Mutating an antibody Fv against a Myxococcus ABM domain protein

The target is an ABM domain-containing protein from Myxococcus, possibly one domain of a longer chain. The site covers a helical stretch, a loop and the strand that follows, with hydrophobic side chains set among charged ones.

Target sequence: MAVMVMVKLRSQSEYDAVARELVRRGVTSTALLSHVSAATDEGFLVVDIWPSRQAWEQFVSSKLEPCMKAVPGIARPEVRIFEAYNVGWPGRMAEAEEQPQAH

Starting Fv: VH: EVQLQQSGPELEKPGASVKISCKASGYKYDFFYINWVKQSNGKSLEWIGNIDFDTGGTSYNQKFKGRATLTVDKSSSTAYMQLKSLTSEDSAVYYCARSSWLLRQMRYWGQGTTLTVSS VL: DIQMTQSPASLSASVGETVTITCRASKNIFSSLAWYQQKQGKSPQLLVYNANLRAEGVPSRFSGSGSGTQFSLKINSLQPEDFGSYYCQHDSGNSYTFGGGTKLEIK

Predicted starting complex, target first:
């Protein structure tokens, strides 16, 4: 069962610092199906679609958590997880969708 | 597979100290916490605190601060909980349980260590 | 300091019945709530996390719901192996608090 994962960071600079740390550690691909991030009134929101909870949790344990804790002054993000009811990409008719990388 | 193996039962007198061990094995990842949980009278569960297995950083339930001391020995992959100034109210089963900073749920538990404090 | 109030403290039900256990947090914990099952003589085991997600291997007859301050665990079609104690736990912030537990007796 695919899951939608929402991660709320304090700022874009936190997001960018985590992304740089992922690259620095050679994390260039994941099982992630979709990755969207945007600034919001309350910080910086990441919305991911993962093929399963297990894929998400394995990524967290092996890659994401070490990277995030290596960023000086980083706060523990709010993380919310939902089982996906429907997953679709209306624009996919034009070409195969590239899998986004998790940050 | 992740396994947590605790030291055996302890019998102590009031005023003594005890040190319980929790050996972690079978893990694939470098980053986790060991939590300690007290179960009194086979019923209530209380979180004592946790320790970051990599850094040794600790967090404590205020109720146990000053009496409980959490440590790790990375070379033996073992976490320890020391509890001092024992009273009969410390008689309980003590569990270690693994979580992480983001995966906060206690997914893997040790088998428990029974502590009996009596005169 | 977030307090967790769990009810009922004990519950008797027959095989095949449906039961609901509730848990109330003293402050908004959003969805940061887990449920554990403890069979007699065994360690606790994670059943549900993030209020509504079943842990791996947990039968679909277990379902969690709620957010904010009100949460429930529903067990449909009770089986003999469901006997034991159930605990809610918040995992919001830097600490953990367990509910008082519910002892489920199959009758």
């Amino acid at each position: 069962m695919a899951v939608m994962v929402m991660v709320k960071l304090r700022s874009q600079s936190e997001y960018d610092a985590v992304a740089r740390e992922l690259v620095r550690r050679g994390v260039t691909s994941t099982a992630l199906l979709s990755h969207v991030s945007a600034a919001t009134d309350e910080g910086f929101l990441v919305v991911d679609i993962w093929p399963s909870r297990q894929a998400w949790e394995q990524f967290v344990s092996s890659k994401l958590e070490p990277c995030m804790k290596a960023v000086p002054g980083i706060a523990r993000p709010e993380v919310r997880i939902f089982e996906a009811y429907n997953v679709g990409w209306p624009g996919r008719m034009a070409e195969a969708e590239e899998q986004p990388q998790a940050h | 597979e992740v396994q947590l193996q605790q030291s055996g039962p302890e019998l102590e007198k009031p005023g003594a100290s005890v040190k319980i061990s929790c050996k972690a094995s079978g893990y694939k990842y470098d980053f986790f916490y060991i939590n300690w949980v007290k179960q009194s009278n086979g019923k209530s569960l209380e979180w004592i605190g946790n320790i970051d297995f990599d850094t040794g950083g600790t967090s404590y339930n205020q109720k146990f601060k000053g009496r409980a001391t959490l440590t790790v020995d990375k070379s033996s992959s073992t976490a320890y909980m020391q509890l001092k100034s024992l009273t009969s109210e410390d008689s309980a089963v003590y569990y270690c349980a693994r979580s992480s900073w983001l995966l906060r749920q206690m997914r893997y538990w040790g088998q428990g260590t029974t502590l009996t404090v009596s005169s | 300091d977030i307090q967790m109030t769990q009810s009922p403290a004990s519950l008797s039900a027959s095989v095949g019945e449906t039961v609901t256990i509730t848990c109330r947090a003293s402050k908004n914990i959003f969805s940061s709530l887990a449920w554990y099952q403890q069979k007699q003589g065994k360690s606790p085991q994670l059943l549900v996390y993030n209020a509504n997600l079943r842990a791996e291997g947990v039968p679909s007859r277990f379902s969690g719901s709620g957010s904010g301050t009100q949460f429930s665990l529903k067990i449909n079609s009770l089986q003999p192996e469901d006997f034991g104690s159930y605990y809610c736990q918040h995992d919001s912030g830097n600490s953990y608090t367990f509910g008082g537990g519910t002892k489920l007796e199959i009758k």

Residues are numbered sequentially along each chain, not by an antibody scheme. All structures here are models, and every effect on binding is predicted by scoring them rather than measured. Each variant is made from the incumbent, the best design so far.

The first variant is heavy-chain R104Y + light-chain S31N, and predicted affinity rises. The old arginine lies against target R76, putting two positive charges together. Tyrosine keeps that packing without the charge and hydrogen bonds to the backbone of target P77 and V79. Light-chain S31 only grazes target R80, whereas asparagine bonds to the backbone of target I81 and rests on F82. Either mutation could explain the gain, and both carry forward.

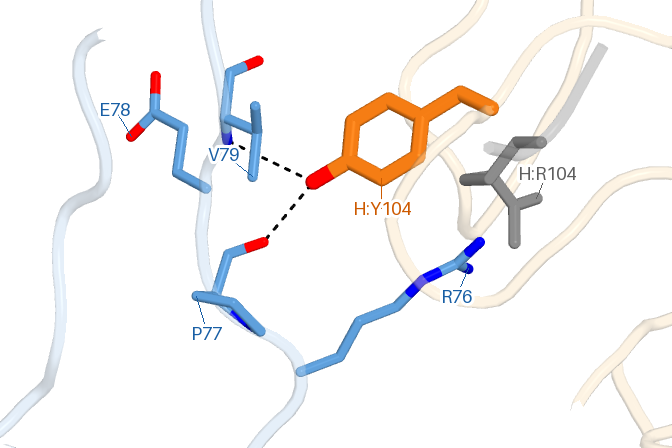
Heavy-chain R104Y is shown with the old side chain in gray, the new one in orange and target R76, P77, E78 and V79 in blue. These views use one predicted model apiece and draw its polar contacts as dashes; the description keeps to bonds found in a majority of the models.

With light-chain N31E + Y49R, predicted affinity falls sharply. No reliable complex emerges, so only the old contacts offer clues. Light-chain N31 bonds to the backbone of target I81, and light-chain Y49 to target E57. Charged replacements may suit those spots poorly; glutamate, for one, lacks the amide's hydrogen bond donor.

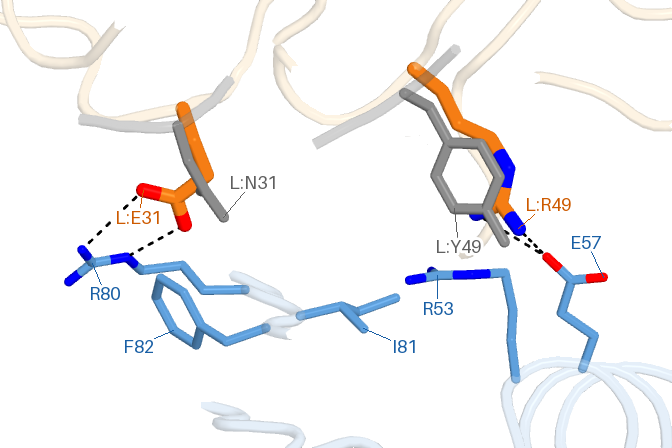
Light-chain N31E + Y49R appear with target R53, E57, R80, I81 and F82.

Light-chain G93S leaves predicted affinity about the same. The backbone hydrogen bond to target R76 survives, and serine adds packing on that residue to no evident benefit. Glycine stays.

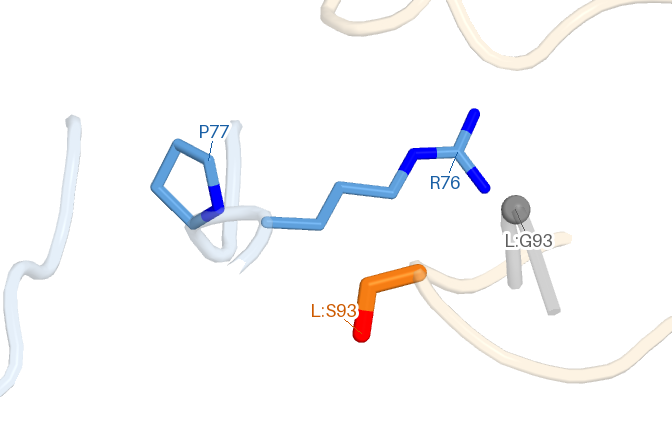
Light-chain G93S is drawn beside target R76 and P77.

Heavy-chain W101Y gives a better predicted binder and becomes the incumbent. This CDR-H3 residue lies across target E65, M68, K69, R76 and P77. Tyrosine gives up tryptophan's packing on target I74 and A75 but adds hydrogen bonds to the backbone of A75 and R76. A smaller ring with a polar tip seems to fit this loop better.

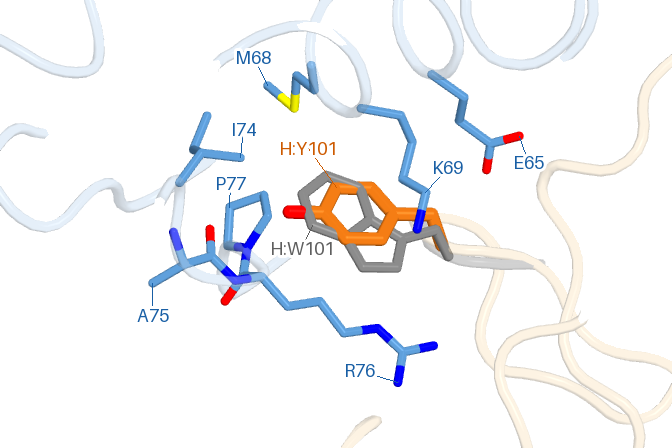
Heavy-chain W101Y is shown among target E65, M68, K69 and I74 through P77.

Heavy-chain Y101D + Y104H is inferior by the score and is dropped. Aspartate gains a salt bridge to target R76 but loses the ring's packing on E65, M68, K69 and P77. Histidine keeps the bond to the target backbone at P77 but not at V79, and heavy-chain D54 loses its salt bridge to target K69. One new charge pair apparently cannot repay those losses.

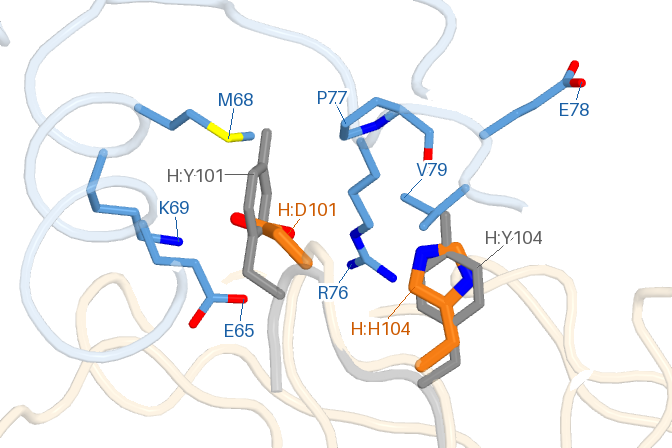
Heavy-chain Y101D + Y104H appear with target E65, M68, K69 and R76 through V79.

Predicted affinity decreases greatly with light-chain N31W + R54W, and the Fv cannot be placed with confidence. In the incumbent, light-chain N31 bonds to the backbone of target I81, while light-chain R54 uses its own backbone to reach target R53. Losing the amide or crowding in two bulky rings could be responsible.

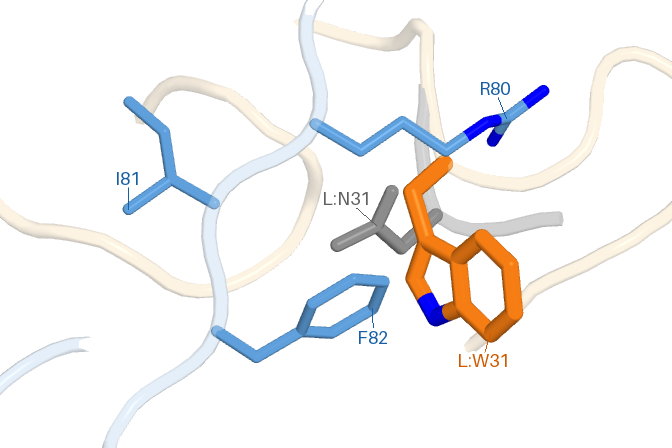
Light-chain N31W is drawn with target R80, I81 and F82.

Heavy-chain Y101W + L102G makes a far poorer predicted binder, with no dependable bound structure. The tryptophan merely restores an earlier design that docks, which points to the glycine. Heavy-chain L102 sits on a largely hydrophobic patch of target V60, L64, E65, M68, P77 and V79. Glycine presumably leaves that patch uncovered and loosens CDR-H3.

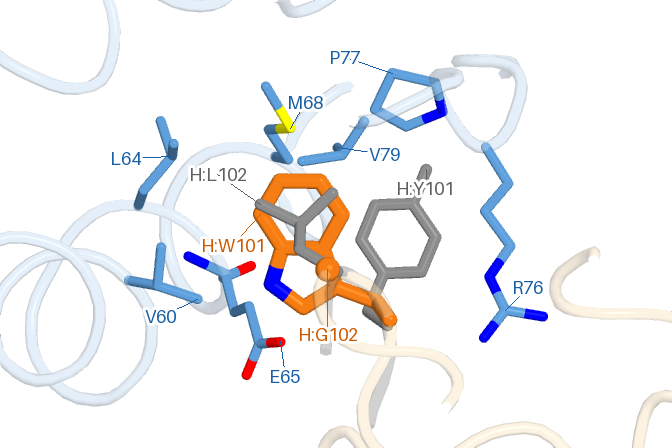
Heavy-chain Y101W + L102G are laid onto the earlier design's pose, with target V60, L64, E65, M68, R76, P77 and V79.

For heavy-chain Y101N + R107K + light-chain F30W, predicted affinity falls steeply. The new contacts are too uncertain to read. At stake are the broad packing of heavy-chain Y101, the salt bridge from heavy-chain R107 to target E57, and the contact of light-chain F30 with target R80. Losing the tyrosine ring is a plausible cause, though it is not isolated.

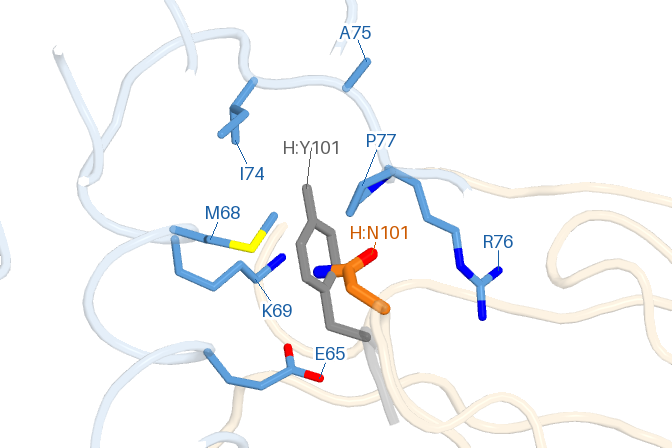
Heavy-chain Y101N is shown with target E65, M68, K69 and I74 through P77.

Heavy-chain Y33V + R107K + light-chain N50I is far inferior by the score and yields no trustworthy complex. Valine may not reach target R76 as the tyrosine does, and isoleucine cannot reproduce asparagine's side-chain bond to the backbone of target I81. Lysine keeps the charge that pairs with target E57 but alters its geometry. Any of these could contribute.

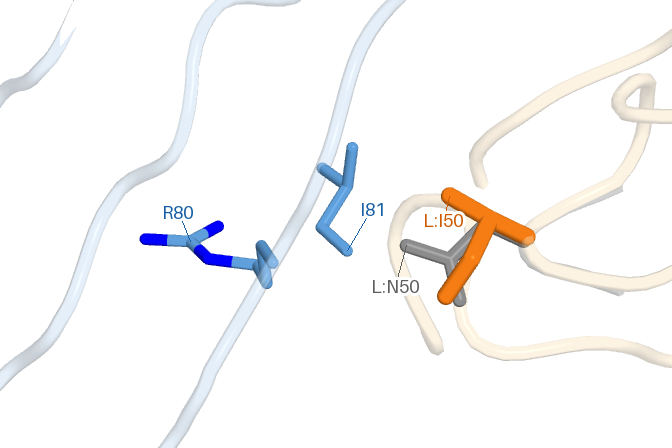
Light-chain N50I appears next to target R80 and I81.

Combining heavy-chain Y29L + L102V + Y104Q + light-chain L53M gives a much poorer predicted binder whose placement is unresolved. In the incumbent, heavy-chain Y29 touches target S61 and S62, and light-chain L53 touches target I81 and E83. Shortening the leucine on the hydrophobic patch and removing the ring beside target R76 both look costly, but the four effects cannot be separated.

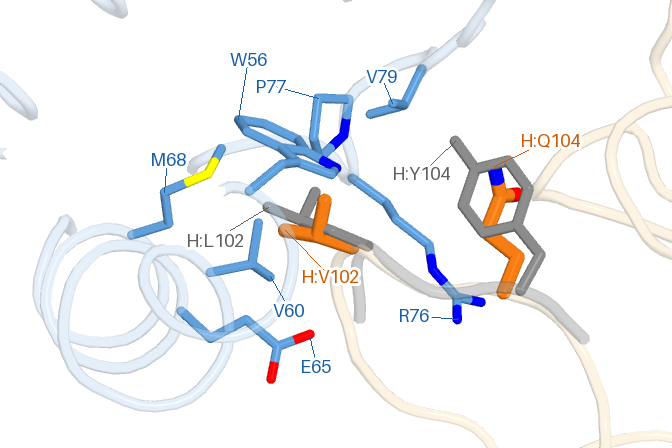
Heavy-chain L102V + Y104Q are drawn with target W56, V60, E65, M68, R76, P77 and V79.

With heavy-chain F31I + D52E + S100H, predicted affinity decreases sharply, and no convincing interface forms. All three original residues face one helical stretch: phenylalanine rests on target P66 and K69, aspartate pairs with K69, and serine bonds to E65. That area may be sensitive to side-chain size and shape.

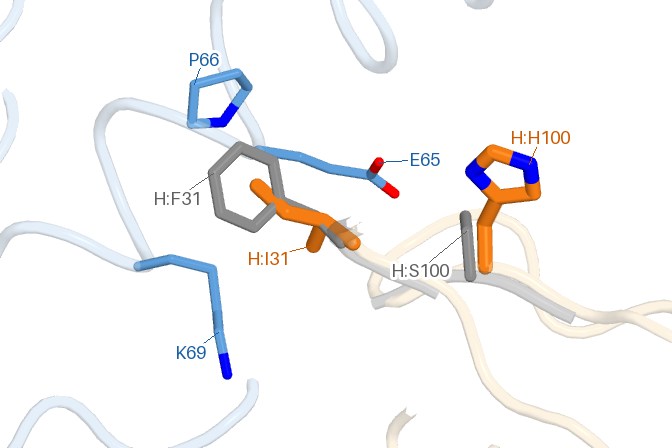
Heavy-chain F31I + S100H are shown against target E65, P66 and K69.

Heavy-chain F31Y + light-chain F30Y + G93I is superior by the score, and all three carry forward. Each tyrosine keeps its predecessor's partners, target P66 and K69 for the heavy-chain ring and target R80 for the light-chain one. Isoleucine trades glycine's backbone bond to target R76 for packing on R76 and P77. That added nonpolar contact may help, though no single mutation can be credited.

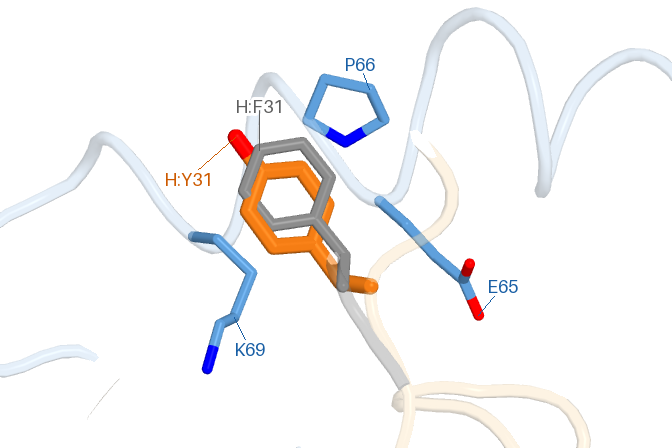
Heavy-chain F31Y appears with target E65, P66 and K69.

Predicted affinity holds about level with heavy-chain L103M + light-chain R54L, so the incumbent stands. Methionine touches target E57 and V60 just as leucine does. The light-chain bond to target R53 comes from the backbone and survives the swap. Nearby, heavy-chain Y101 loses its side-chain bonds to the target loop without an evident net cost.

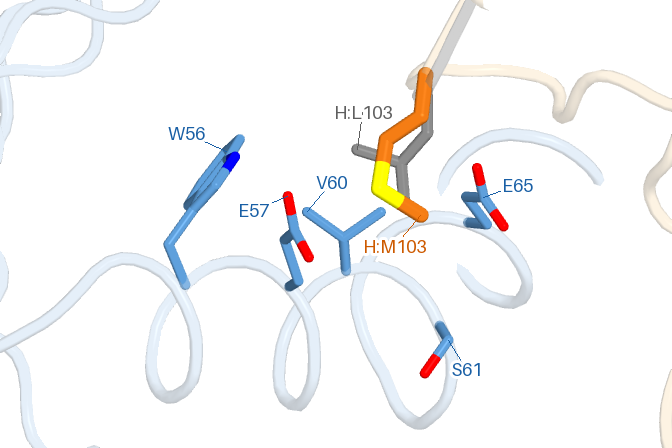
Heavy-chain L103M is drawn with target W56, E57, V60, S61 and E65.

Heavy-chain Y33G + light-chain Y30M + Y96I is a poorer predicted binder and is set aside. Methionine still lies on target R80, but target R76 loses both the packing of heavy-chain Y33 and a glancing contact from light-chain Y96. Stripping rings from around that arginine is a reasonable explanation.

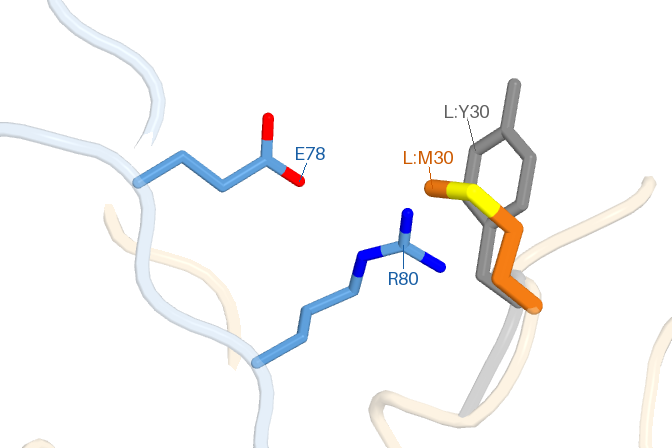
Light-chain Y30M is shown beside target E78 and R80.

With heavy-chain Y29N + F53V + L103M + light-chain R54L, predicted affinity increases, and all four join the incumbent. Heavy-chain Y29 has no stable contact by this point, whereas asparagine hydrogen bonds to target E65 and the backbone of S61. Neither residue at heavy-chain 53 consistently meets the target. Since the other two mutations are neutral as a pair, the asparagine is the likeliest contributor, although an indirect effect of the valine remains possible.

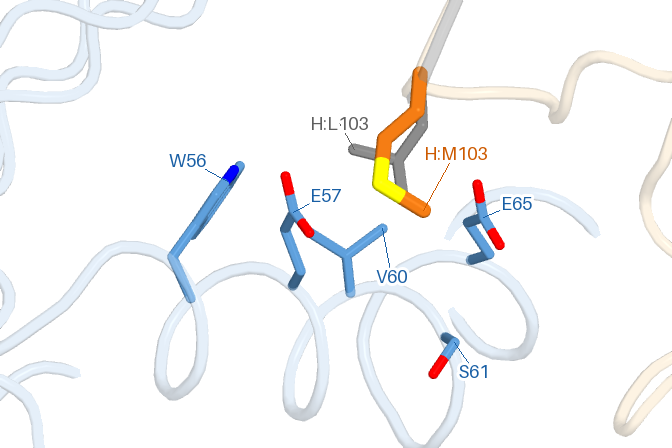
Heavy-chain L103M appears among target W56, E57, V60, S61 and E65.

Heavy-chain M106F + light-chain N50S is superior by the score, and both are kept. The contacts do not explain why. Heavy-chain 106 has no lasting target contact before or after, and serine only brushes target I81, against which the asparagine packs.

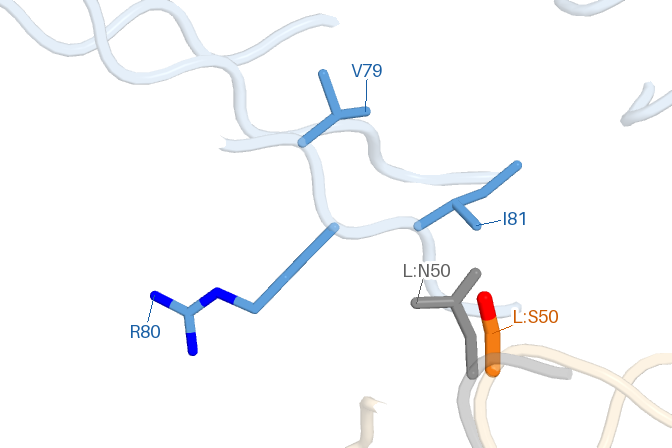
Light-chain N50S is drawn with target V79, R80 and I81.

Light-chain Y96T leaves predicted affinity essentially unchanged and is not adopted. A marginal contact with target R76 disappears, suggesting that this tyrosine adds little. That also makes its removal a less likely cause of the earlier decline with light-chain Y96I.

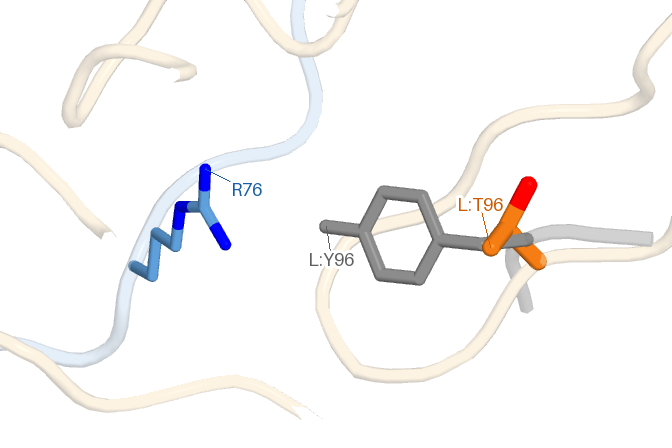
Light-chain Y96T is shown near target R76.

The best design overall carries heavy-chain Y29N + F31Y + F53V + W101Y + L103M + R104Y + M106F and light-chain F30Y + S31N + N50S + R54L + G93I. It is a far better predicted binder than the starting Fv, and its interface is modelled with confidence.

Final Fv: VH: EVQLQQSGPELEKPGASVKISCKASGYKNDYFYINWVKQSNGKSLEWIGNIDVDTGGTSYNQKFKGRATLTVDKSSSTAYMQLKSLTSEDSAVYYCARSSYLMYQFRYWGQGTTLTVSS VL: DIQMTQSPASLSASVGETVTITCRASKNIYNSLAWYQQKQGKSPQLLVYSANLLAEGVPSRFSGSGSGTQFSLKINSLQPEDFGSYYCQHDSINSYTFGGGTKLEIK

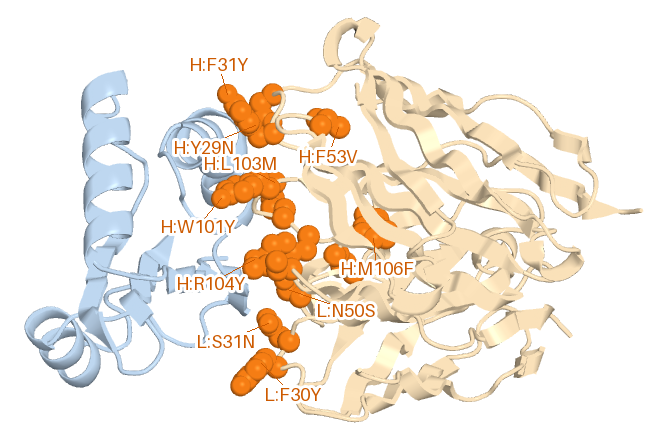
The whole final complex has the target in pale blue, the binder in pale orange and the side chains that differ from the start as orange spheres.

For this target, the predictions favor an interface centered on CDR-H3. Heavy-chain 101 does best with an aromatic ring, tyrosine over tryptophan, spanning the target's helix and loop. Heavy-chain 102 suits leucine on the hydrophobic patch around target V60, L64 and M68. At heavy-chain 104, the favored designs have a neutral tyrosine that lies on target R76 and bonds to the backbone beyond it.

Around that center, they use small amides for hydrogen bonds, with heavy-chain N29 reaching target S61 and E65 and light-chain N31 reaching target I81. Heavy-chain Y31 and Y33 and light-chain Y30 and I93 pack against the long side chains of target K69, R76 and R80. Heavy-chain D52 and D54 pair with target K69, heavy-chain S100 bonds to target E65, and heavy-chain R107 and light-chain Y49 hold target E57. Most of these preferences rest on grouped mutations or on contacts alone, so they are less certain.

Heavy-chain 103 and light-chain 54 and 96 appear to leave room for change. The predictions argue most clearly against removing the side chain at heavy-chain 102. More tentatively, they disfavor losing the rings at heavy-chain 33 and 101, putting charge or bulk at light-chain 31, and placing a positive charge beside target R76.